Swaps in a nanobody against Clp protease subunit 1

The target is ATP-dependent Clp protease proteolytic subunit 1: MSNGFQMPTSRYVLPSFIEQSAYGTKETNPYAKLFEERIIFLGTQVDDTSANDIMAQLLVLEGMDPDRDITLYINSPGGSFTALMAIYDTMQYVRPDVQTVCLGQAASAAAVLLAAGAPGKRAVLPNSRVLIHQPATQGTQGQVSDLEIQAAEIERMRRLMETTLAEHTGKTAEQIRIDTDRDKILTAEEALEYGIVDQVFDYRKLKR

The starting nanobody, numbered sequentially along its chain: EVQLVESGGGLVQAGGSLRLSCVASGIDVEDNYLAWYRQPPGNERDWVATIGGKVSRYADSVKGRFTVSRDNAKNTLYLQMNSLEPEDTATYYCWDWPNQIWGQGTLVTVSS

Predicted structure:
């Protein structure tokens, strides 16, 4: 009789490993090791809970050293626009520069976070994918007055996205609106040319 | 191990030109991601230009006036600054992204 066995529900496996020191051993994991190096990994679809976790990490790292850069690695399909904009505000709020690096994809509002890294400190790996598009709705119900309120809010979010991307890419908000009327999928080199990032990183092969 | 040394700063009149140099050791400028930043007196450090791979990028405030380049044989990054204005007065820094290394800076003063 198999009792008390818990099956994994949402991720492949969170590996752990043992780290030795002069005082003894401790168990740790890859994300904890990254955080020790001031690296925050945004590797999921973003909702309010995961956004709060990212914001808390930004604030903790600021408190630990307000003068050293923080690095945000991004591999995200996007998520809640308001949650991602909360991360955006926190990135602008904290004193350290926040570097951004896309490892795989930065889609929707996650592409805004990628572009929002400190000037000169935004990068993408060569086979990464960057998607920008206008905010979408999941459909709405209600009286005419309720629908009007929701429509006004969606338009406000669209303008916020457009002006934010314009600020960080050097495009005009009008150009952004034209480009995001439909999905715009960018390769690494296209993201560089568009102004989303400042670099396309090469692979760290040994050439030294 | 990695070291960046800026030079070429000085006093210049508005409308003039200067070329800054950043000599690198411990890295190859050809294979690396390098940038120029500047810090105006009493202000925070601002991005100026980035060179990496096949493309250079510039801040809007310097586009058309400044050119970043490199000389791989001398392992040196350059910033050519033309049509200088008093607002360009700052200490200019070279930045190496992978190692997060700054140089010591070189002061540029543009007088009216």
């Amino acid at each position: 009789m198999s009792n008390g066995f818990q099956m994994p529900t949402s991720r492949y496996v969170l590996p752990s490993f043992i780290e030795q020191s002069a005082y003894g051993t401790k168990e740790t994991n890859p994300y904890a090791k990254l955080f020790e190096e001031r690296i925050i990994f945004l590797g999921t679809q973003v909702d309010d809970t995961s956004a709060n976790d990212i914001m808390a990490q930004l604030l903790v790292l600021e408190g630990m050293d307000p003068d050293r850069d923080i690095t945000l690695y991004i591999n995200s399909p996007g998520g809640s626009f308001t949650a991602l904009m909360a991360i955006y505000d926190t990135m602008q709020y904290v004193r350290p520069d926040v570097q951004t690096v896309c490892l795989g994809q930065a889609a929707s509002a996650a592409a805004v976070l990628l572009a929002a890294g400190a000037p000169g400190k935004r990068a993408v790996l060569p086979n990464s994918r960057v998607l920008i598009h206008q905010p979408a709705t999941q459909g709405t119900q209600g009286q005419v007055s309720d629908l009007e309120i929701q429509a006004a809010e969606i338009e406000r979010m669209r303008r916020l996205m457009e002006t934010t991307l314009a600020e960080h890419t050097g495009k005009t908000a009008e150009q952004i609106r034209i480009d995001t009327d439909r999905d715009k999928i960018l390769t690494a080199e296209e993201a560089l040319e568009y102004g989303i990032v400042d670099q396309v990183f090469d692979y760290r092969k040994l050439k030294r | 191990e990695v070291q960046l040394v800026e030079s070429g700063g000085g006093l210049v009149q508005a409308g003039g030109s200067l070329r800054l140099s950043c000599v690198a050791s411990g890295i190859d400028v050809e294979d690396n991601y390098l940038a120029w930043y500047r810090q105006p007196p009493g202000n925070e450090r601002d991005w100026v230009a980035t060179i990496g791979g096949k493309v250079s990028r510039y801040a809007d405030s310097v586009k058309g006036r400044f050119t970043v380049s490199r000389d791989n044989a001398k392992n040196t990054l350059y910033l050519q600054m033309n049509s200088l204005e008093p607002e360009d007065t700052a200490t200019y820094y070279c930045w190496d992204w992978p190692n997060q290394i700054w140089g010591q800076g070189t002061l540029v003063t543009v007088s009216s």

Every structure and outcome here is a computed prediction, and none is measured.

Round 1. The binder's T50, in CDR2, rests against target Q199. How does T50->N affect binding?

Result: Very favourably, with predicted binding much improved. N50 lies against target G120 and hydrogen-bonds to its backbone. The amide probably reaches a loop that the shorter threonine misses. This variant becomes the baseline.

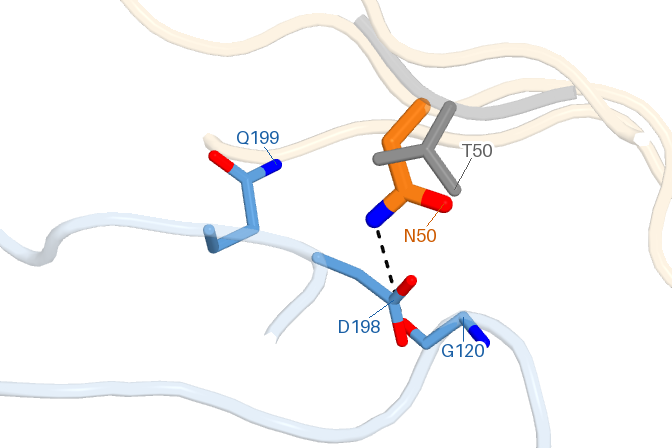
T50->N near target G120, D198 and Q199, with the old side chain gray, the new one orange and target residues blue. Here and below, any dashes link polar atoms that lie close in one sampled model; some don't hold up in repeat predictions, and the text doesn't count them.

Round 2. Binder R57, in CDR2, forms a salt bridge with target D198, hydrogen-bonds to the V197 backbone and touches L192, close to the like-charged R122. Binder W97, in CDR3, hydrogen-bonds to target Q99 and contacts K121, R122, A123, Q199 and F201. Does R57->L + W97->V enhance binding?

Result: No, predicted binding is greatly diminished. No reliable pose emerges. Losing either the charge pair or the broad ring could be responsible, and this round cannot separate them.

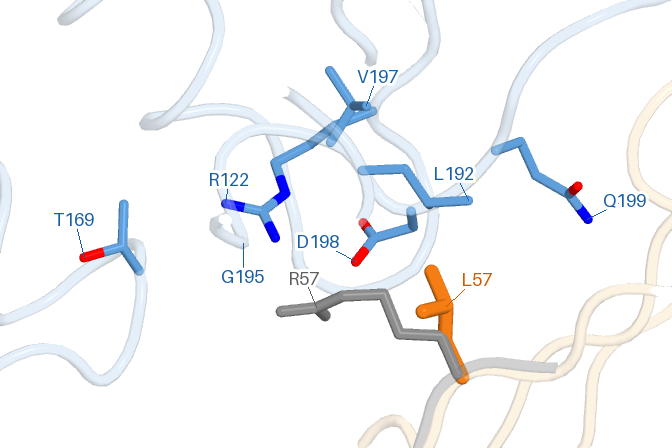
R57->L, overlaid on the earlier pose, near target R122, L192, V197 and D198.

Round 3. With only binder R57 changed, the partner of target D198 and V197, would R57->H hold the target more firmly?

Result: No, far less firmly in the prediction. Again the binder finds no dependable placement. Histidine is shorter and mostly uncharged, so, like leucine, it probably cannot supply arginine's reach and positive charge.

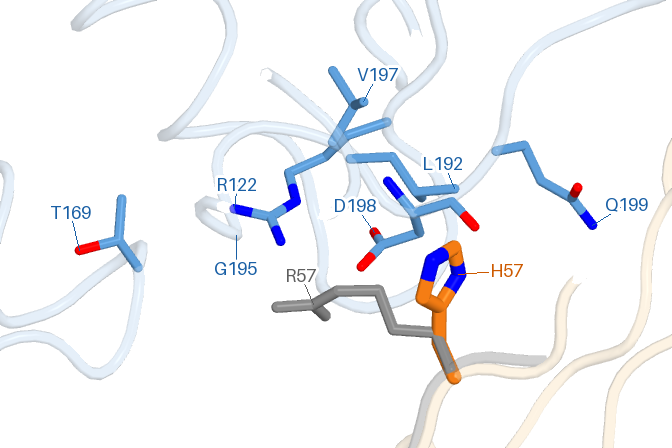
R57->H, overlaid on the earlier pose, near target R122, V197 and D198.

Round 4. Binder K54, in CDR2, has no lasting contact with the target. What is the effect of K54->D?

Result: Unfavourable, as predicted binding suffers badly. D54 also stays clear of the target. Binder N50 trades target G120 for the D198 backbone, binder D31 loses its backbone hydrogen bond to target K207, and binder Q100 meets target D69. Any effect seems indirect, and these shifts do not clearly explain its size.

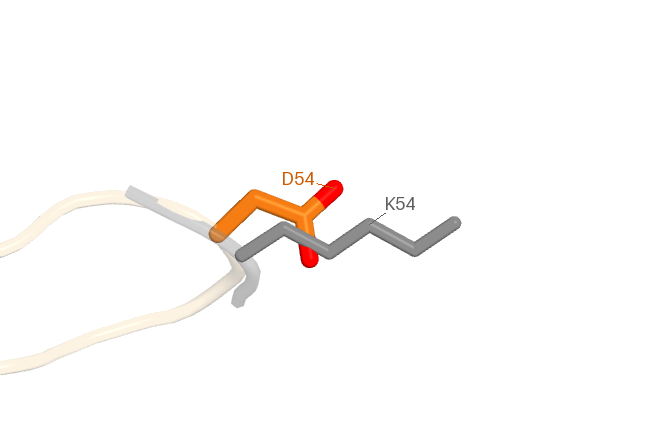
K54->D, with no target residue near enough to draw.

Round 5. Binder Y33, in CDR1, lies against target Q199, F201 and K207 and hydrogen-bonds to the D202 backbone. Is binding enhanced by Y33->N?

Result: No, it is predicted to diminish. N33 keeps only F201. Binder N32 gains a backbone hydrogen bond to target Q199, while D31 loses its bond to target K207. Asparagine is probably too short to cover this surface and reach D202.

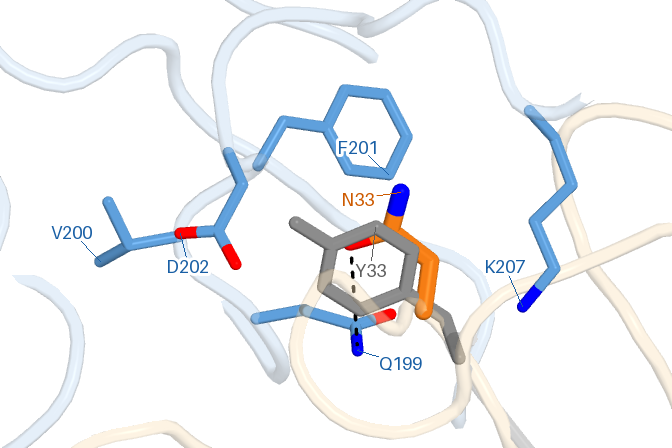
Y33->N near target Q199, F201, D202 and K207.

Round 6. Neither binder K54 nor P98, in CDR3, touches the target consistently. Would K54->D + P98->L give a firmer hold?

Result: Yes, the computed hold is firmer. D54 makes no steady contact, and L98 just grazes target R204. Binder Y37 gains contact with target K121, and the D31 bond to target K207 goes. Since K54->D alone fared badly, P98->L makes the difference in this pairing, perhaps by freeing the CDR3 backbone from proline's constraint. Both swaps enter the baseline.

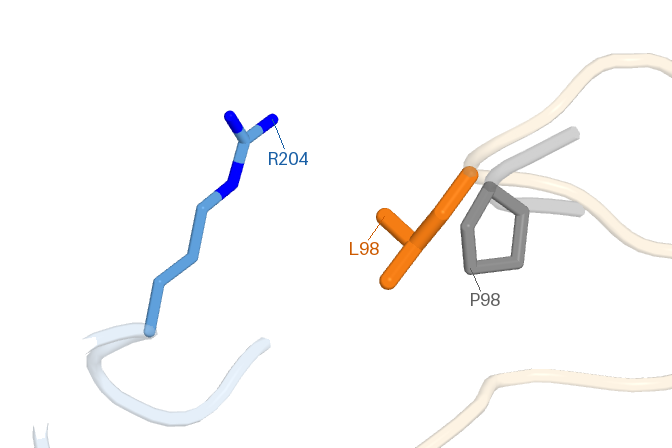
P98->L beside target R204.

Round 7. Binder Y33 now contacts target Q199 and F201 and still bonds to the D202 backbone. How does Y33->F affect binding?

Result: Unfavourably, with a large predicted loss. F33 keeps Q199 and F201 but cannot make the hydrogen bond, and binder N50 moves from target G120 to the D198 backbone. Phenylalanine lacks only the hydroxyl, which suggests that this group helps anchor the binder.

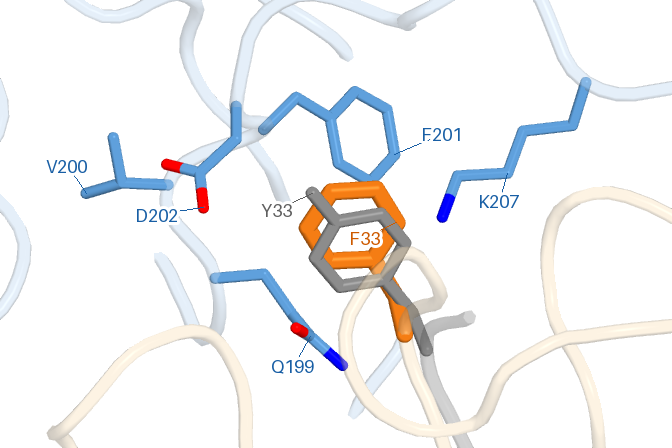
Y33->F near target Q199, F201 and D202.

Round 8. Binder V55, in CDR2, sits against L192 in a target helix. Does V55->I enhance binding?

Result: No, predicted binding is essentially unaltered. I55 keeps L192 and also reaches target V200. Either branched hydrophobic side chain seems to suit this patch, and the baseline keeps valine.

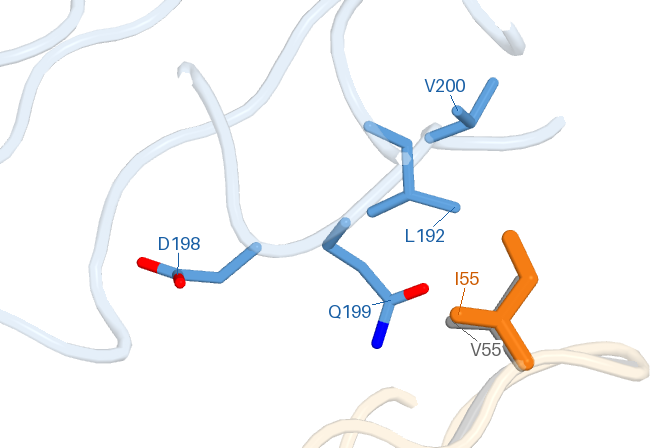
V55->I near target L192 and V200.

Round 9. Binder W95, in CDR3, leans on target Q99 and K121. Would W95->E hold the target more firmly?

Result: No, the modelled hold is far weaker. E95 forms a salt bridge with K121 but sits near the target's negative D69. Binder Y37 and Q100 lose their hydrogen bonds to target P119 and Q99, while N50, V55 and W97 shift contacts. The new charge pair probably cannot repay the lost ring and the repulsion.

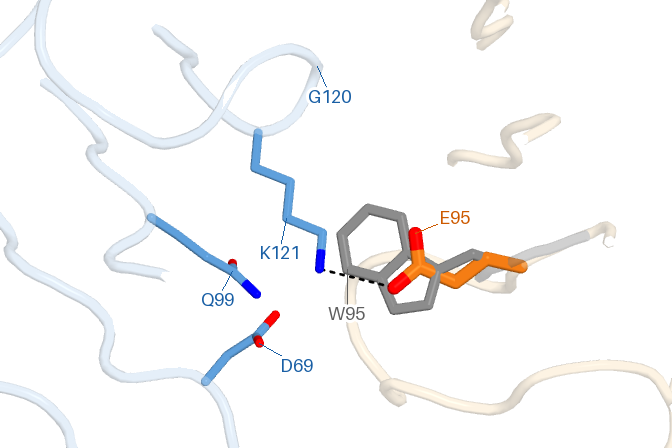
W95->E near target D69, Q99 and K121.

Round 10. Binder N50 touches target G120 and bonds to its backbone. What is the effect of the reversal N50->T?

Result: Unfavourable, as predicted binding suffers. T50 rests on target Q199 again, without the G120 bond. This agrees with round 1 and supports the value of an amide here.

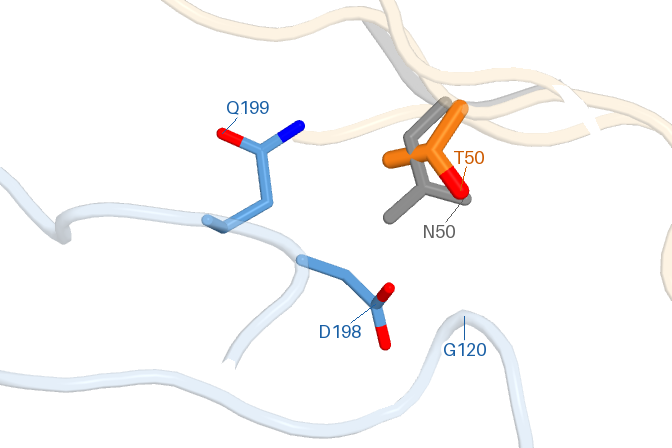
N50->T near target G120, D198 and Q199.

Round 11. Binder N50 engages target G120, and nearby G52 only brushes target Q199. Is binding enhanced by N50->Y + G52->T?

Result: No, it is predicted to fall sharply. The complex has no trustworthy pose. Both swaps add bulk and may crowd the interface, but neither can be blamed alone. The baseline stands.

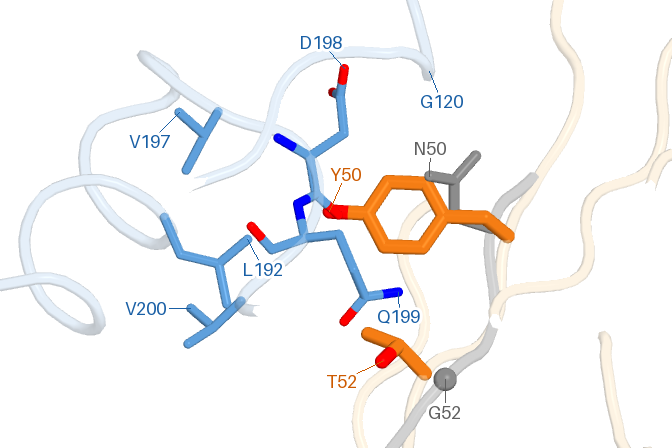
N50->Y + G52->T, overlaid on the earlier pose, near target G120, D198 and Q199.

Round 12. Binder Y33 spans target Q199, F201 and the D202 backbone. Would Y33->M give a firmer hold?

Result: No, a much weaker one is expected. No convincing pose is found. Methionine offers neither ring nor hydroxyl, and together with N33 and F33 it suggests that this site needs a hydrogen-bond donor with tyrosine's reach.

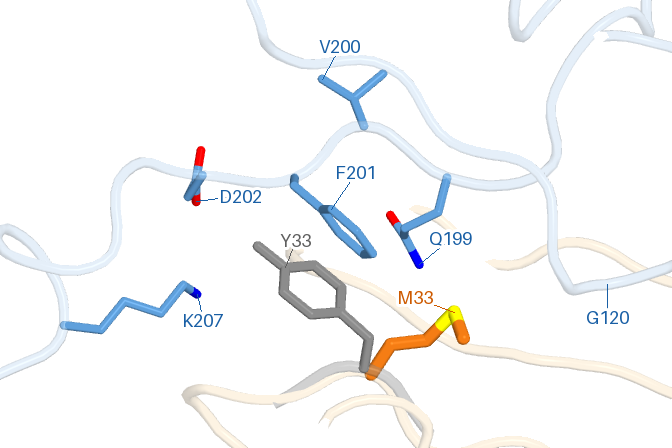
Y33->M, overlaid on the earlier pose, near target Q199, F201 and D202.

Round 13. Binder Q100, in CDR3, hydrogen-bonds to target Q99. How does Q100->E affect binding?

Result: Neutrally, with predicted binding about the same. E100 hardly touches Q99. Binder I51 gains a backbone hydrogen bond to target Q199, and N50 moves from target G120 to the D198 backbone. That move therefore need not be costly, and probably does not by itself explain rounds 4 and 7. The baseline keeps Q100.

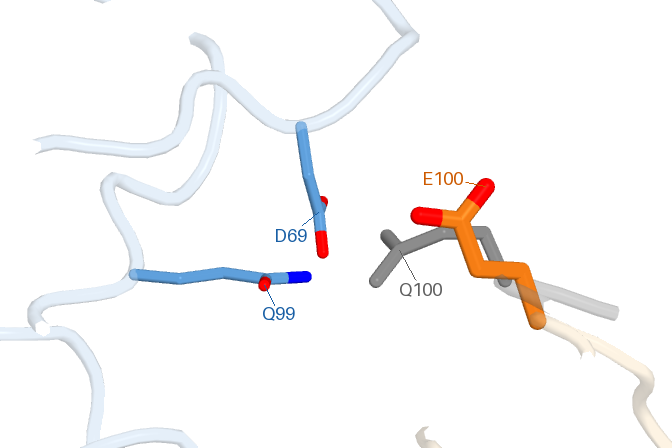
Q100->E near target D69 and Q99.

Round 14. Binder G53, in CDR2, makes no regular contact with the target. Does G53->K enhance binding?

Result: Yes, predicted binding is enhanced. K53 only skims target D202. Hydrogen bonds appear from the binder's I51 backbone to target Q199 and from R57 to the target's V197 backbone, while Y37 leaves target K121. Attraction to the acidic D202 or a steadier CDR2 may help, though no salt bridge is seen there. This variant becomes the baseline.

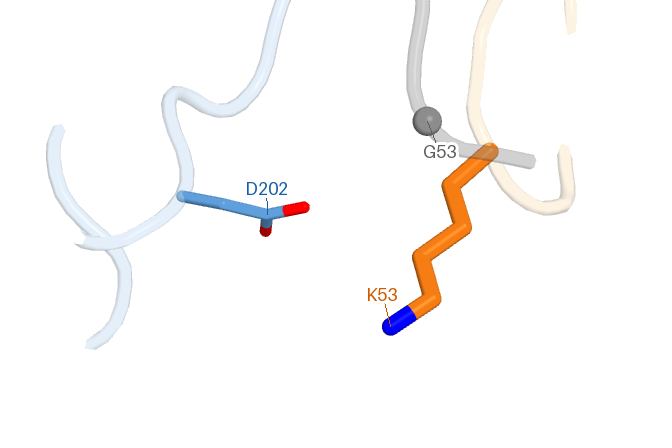
G53->K beside target D202.

Round 15. Binder Q100 still bonds to target Q99. Would Q100->A hold the target more firmly?

Result: No, about as firmly as before in the prediction. A100 has no lasting target contact. As with glutamate, losing the hydrogen bond seems to cost little, and the baseline is unchanged.

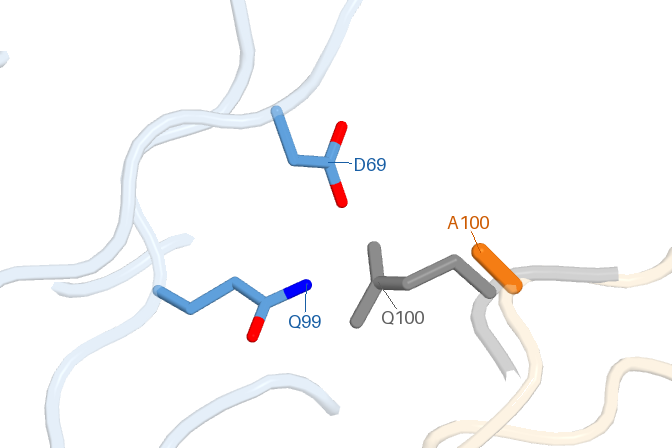
Q100->A near target D69 and Q99.

The best design is that of round 14, carrying T50->N + G53->K + K54->D + P98->L. It has a confidently modelled interface and is predicted to bind far better than the start.

Its sequence is: EVQLVESGGGLVQAGGSLRLSCVASGIDVEDNYLAWYRQPPGNERDWVANIGKDVSRYADSVKGRFTVSRDNAKNTLYLQMNSLEPEDTATYYCWDWLNQIWGQGTLVTVSS

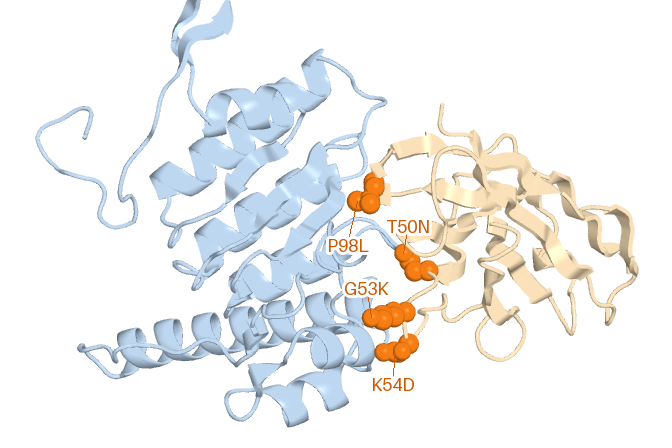
The final complex, with the target pale blue, the binder pale orange and side chains that differ from the start as orange spheres.

What does this target want from a binder? The predictions favour hydrogen bonds to its exposed loop backbone, supported by aromatic packing. On the binder, that means tyrosine at 33 for target F201 and D202, asparagine at 50 for G120 and Q199, arginine at 57 for D198 and V197, and tryptophan at 95 against K121. Binder W97 covers a broad patch, though it was never swapped alone. Framework Y37 and W47 meet the target's loop at P119 but are untested.

Around this core, the predictions favour lysine at binder position 53 and leucine at 98, the latter tested only with D54. Position 55 accepts valine or isoleucine, and 100 accepts glutamine, glutamate or alanine. They argue against removing the Y33 hydroxyl, shortening R57, putting an acid at 95 near target D69, enlarging 50 and 52 together, or making K54->D without P98->L.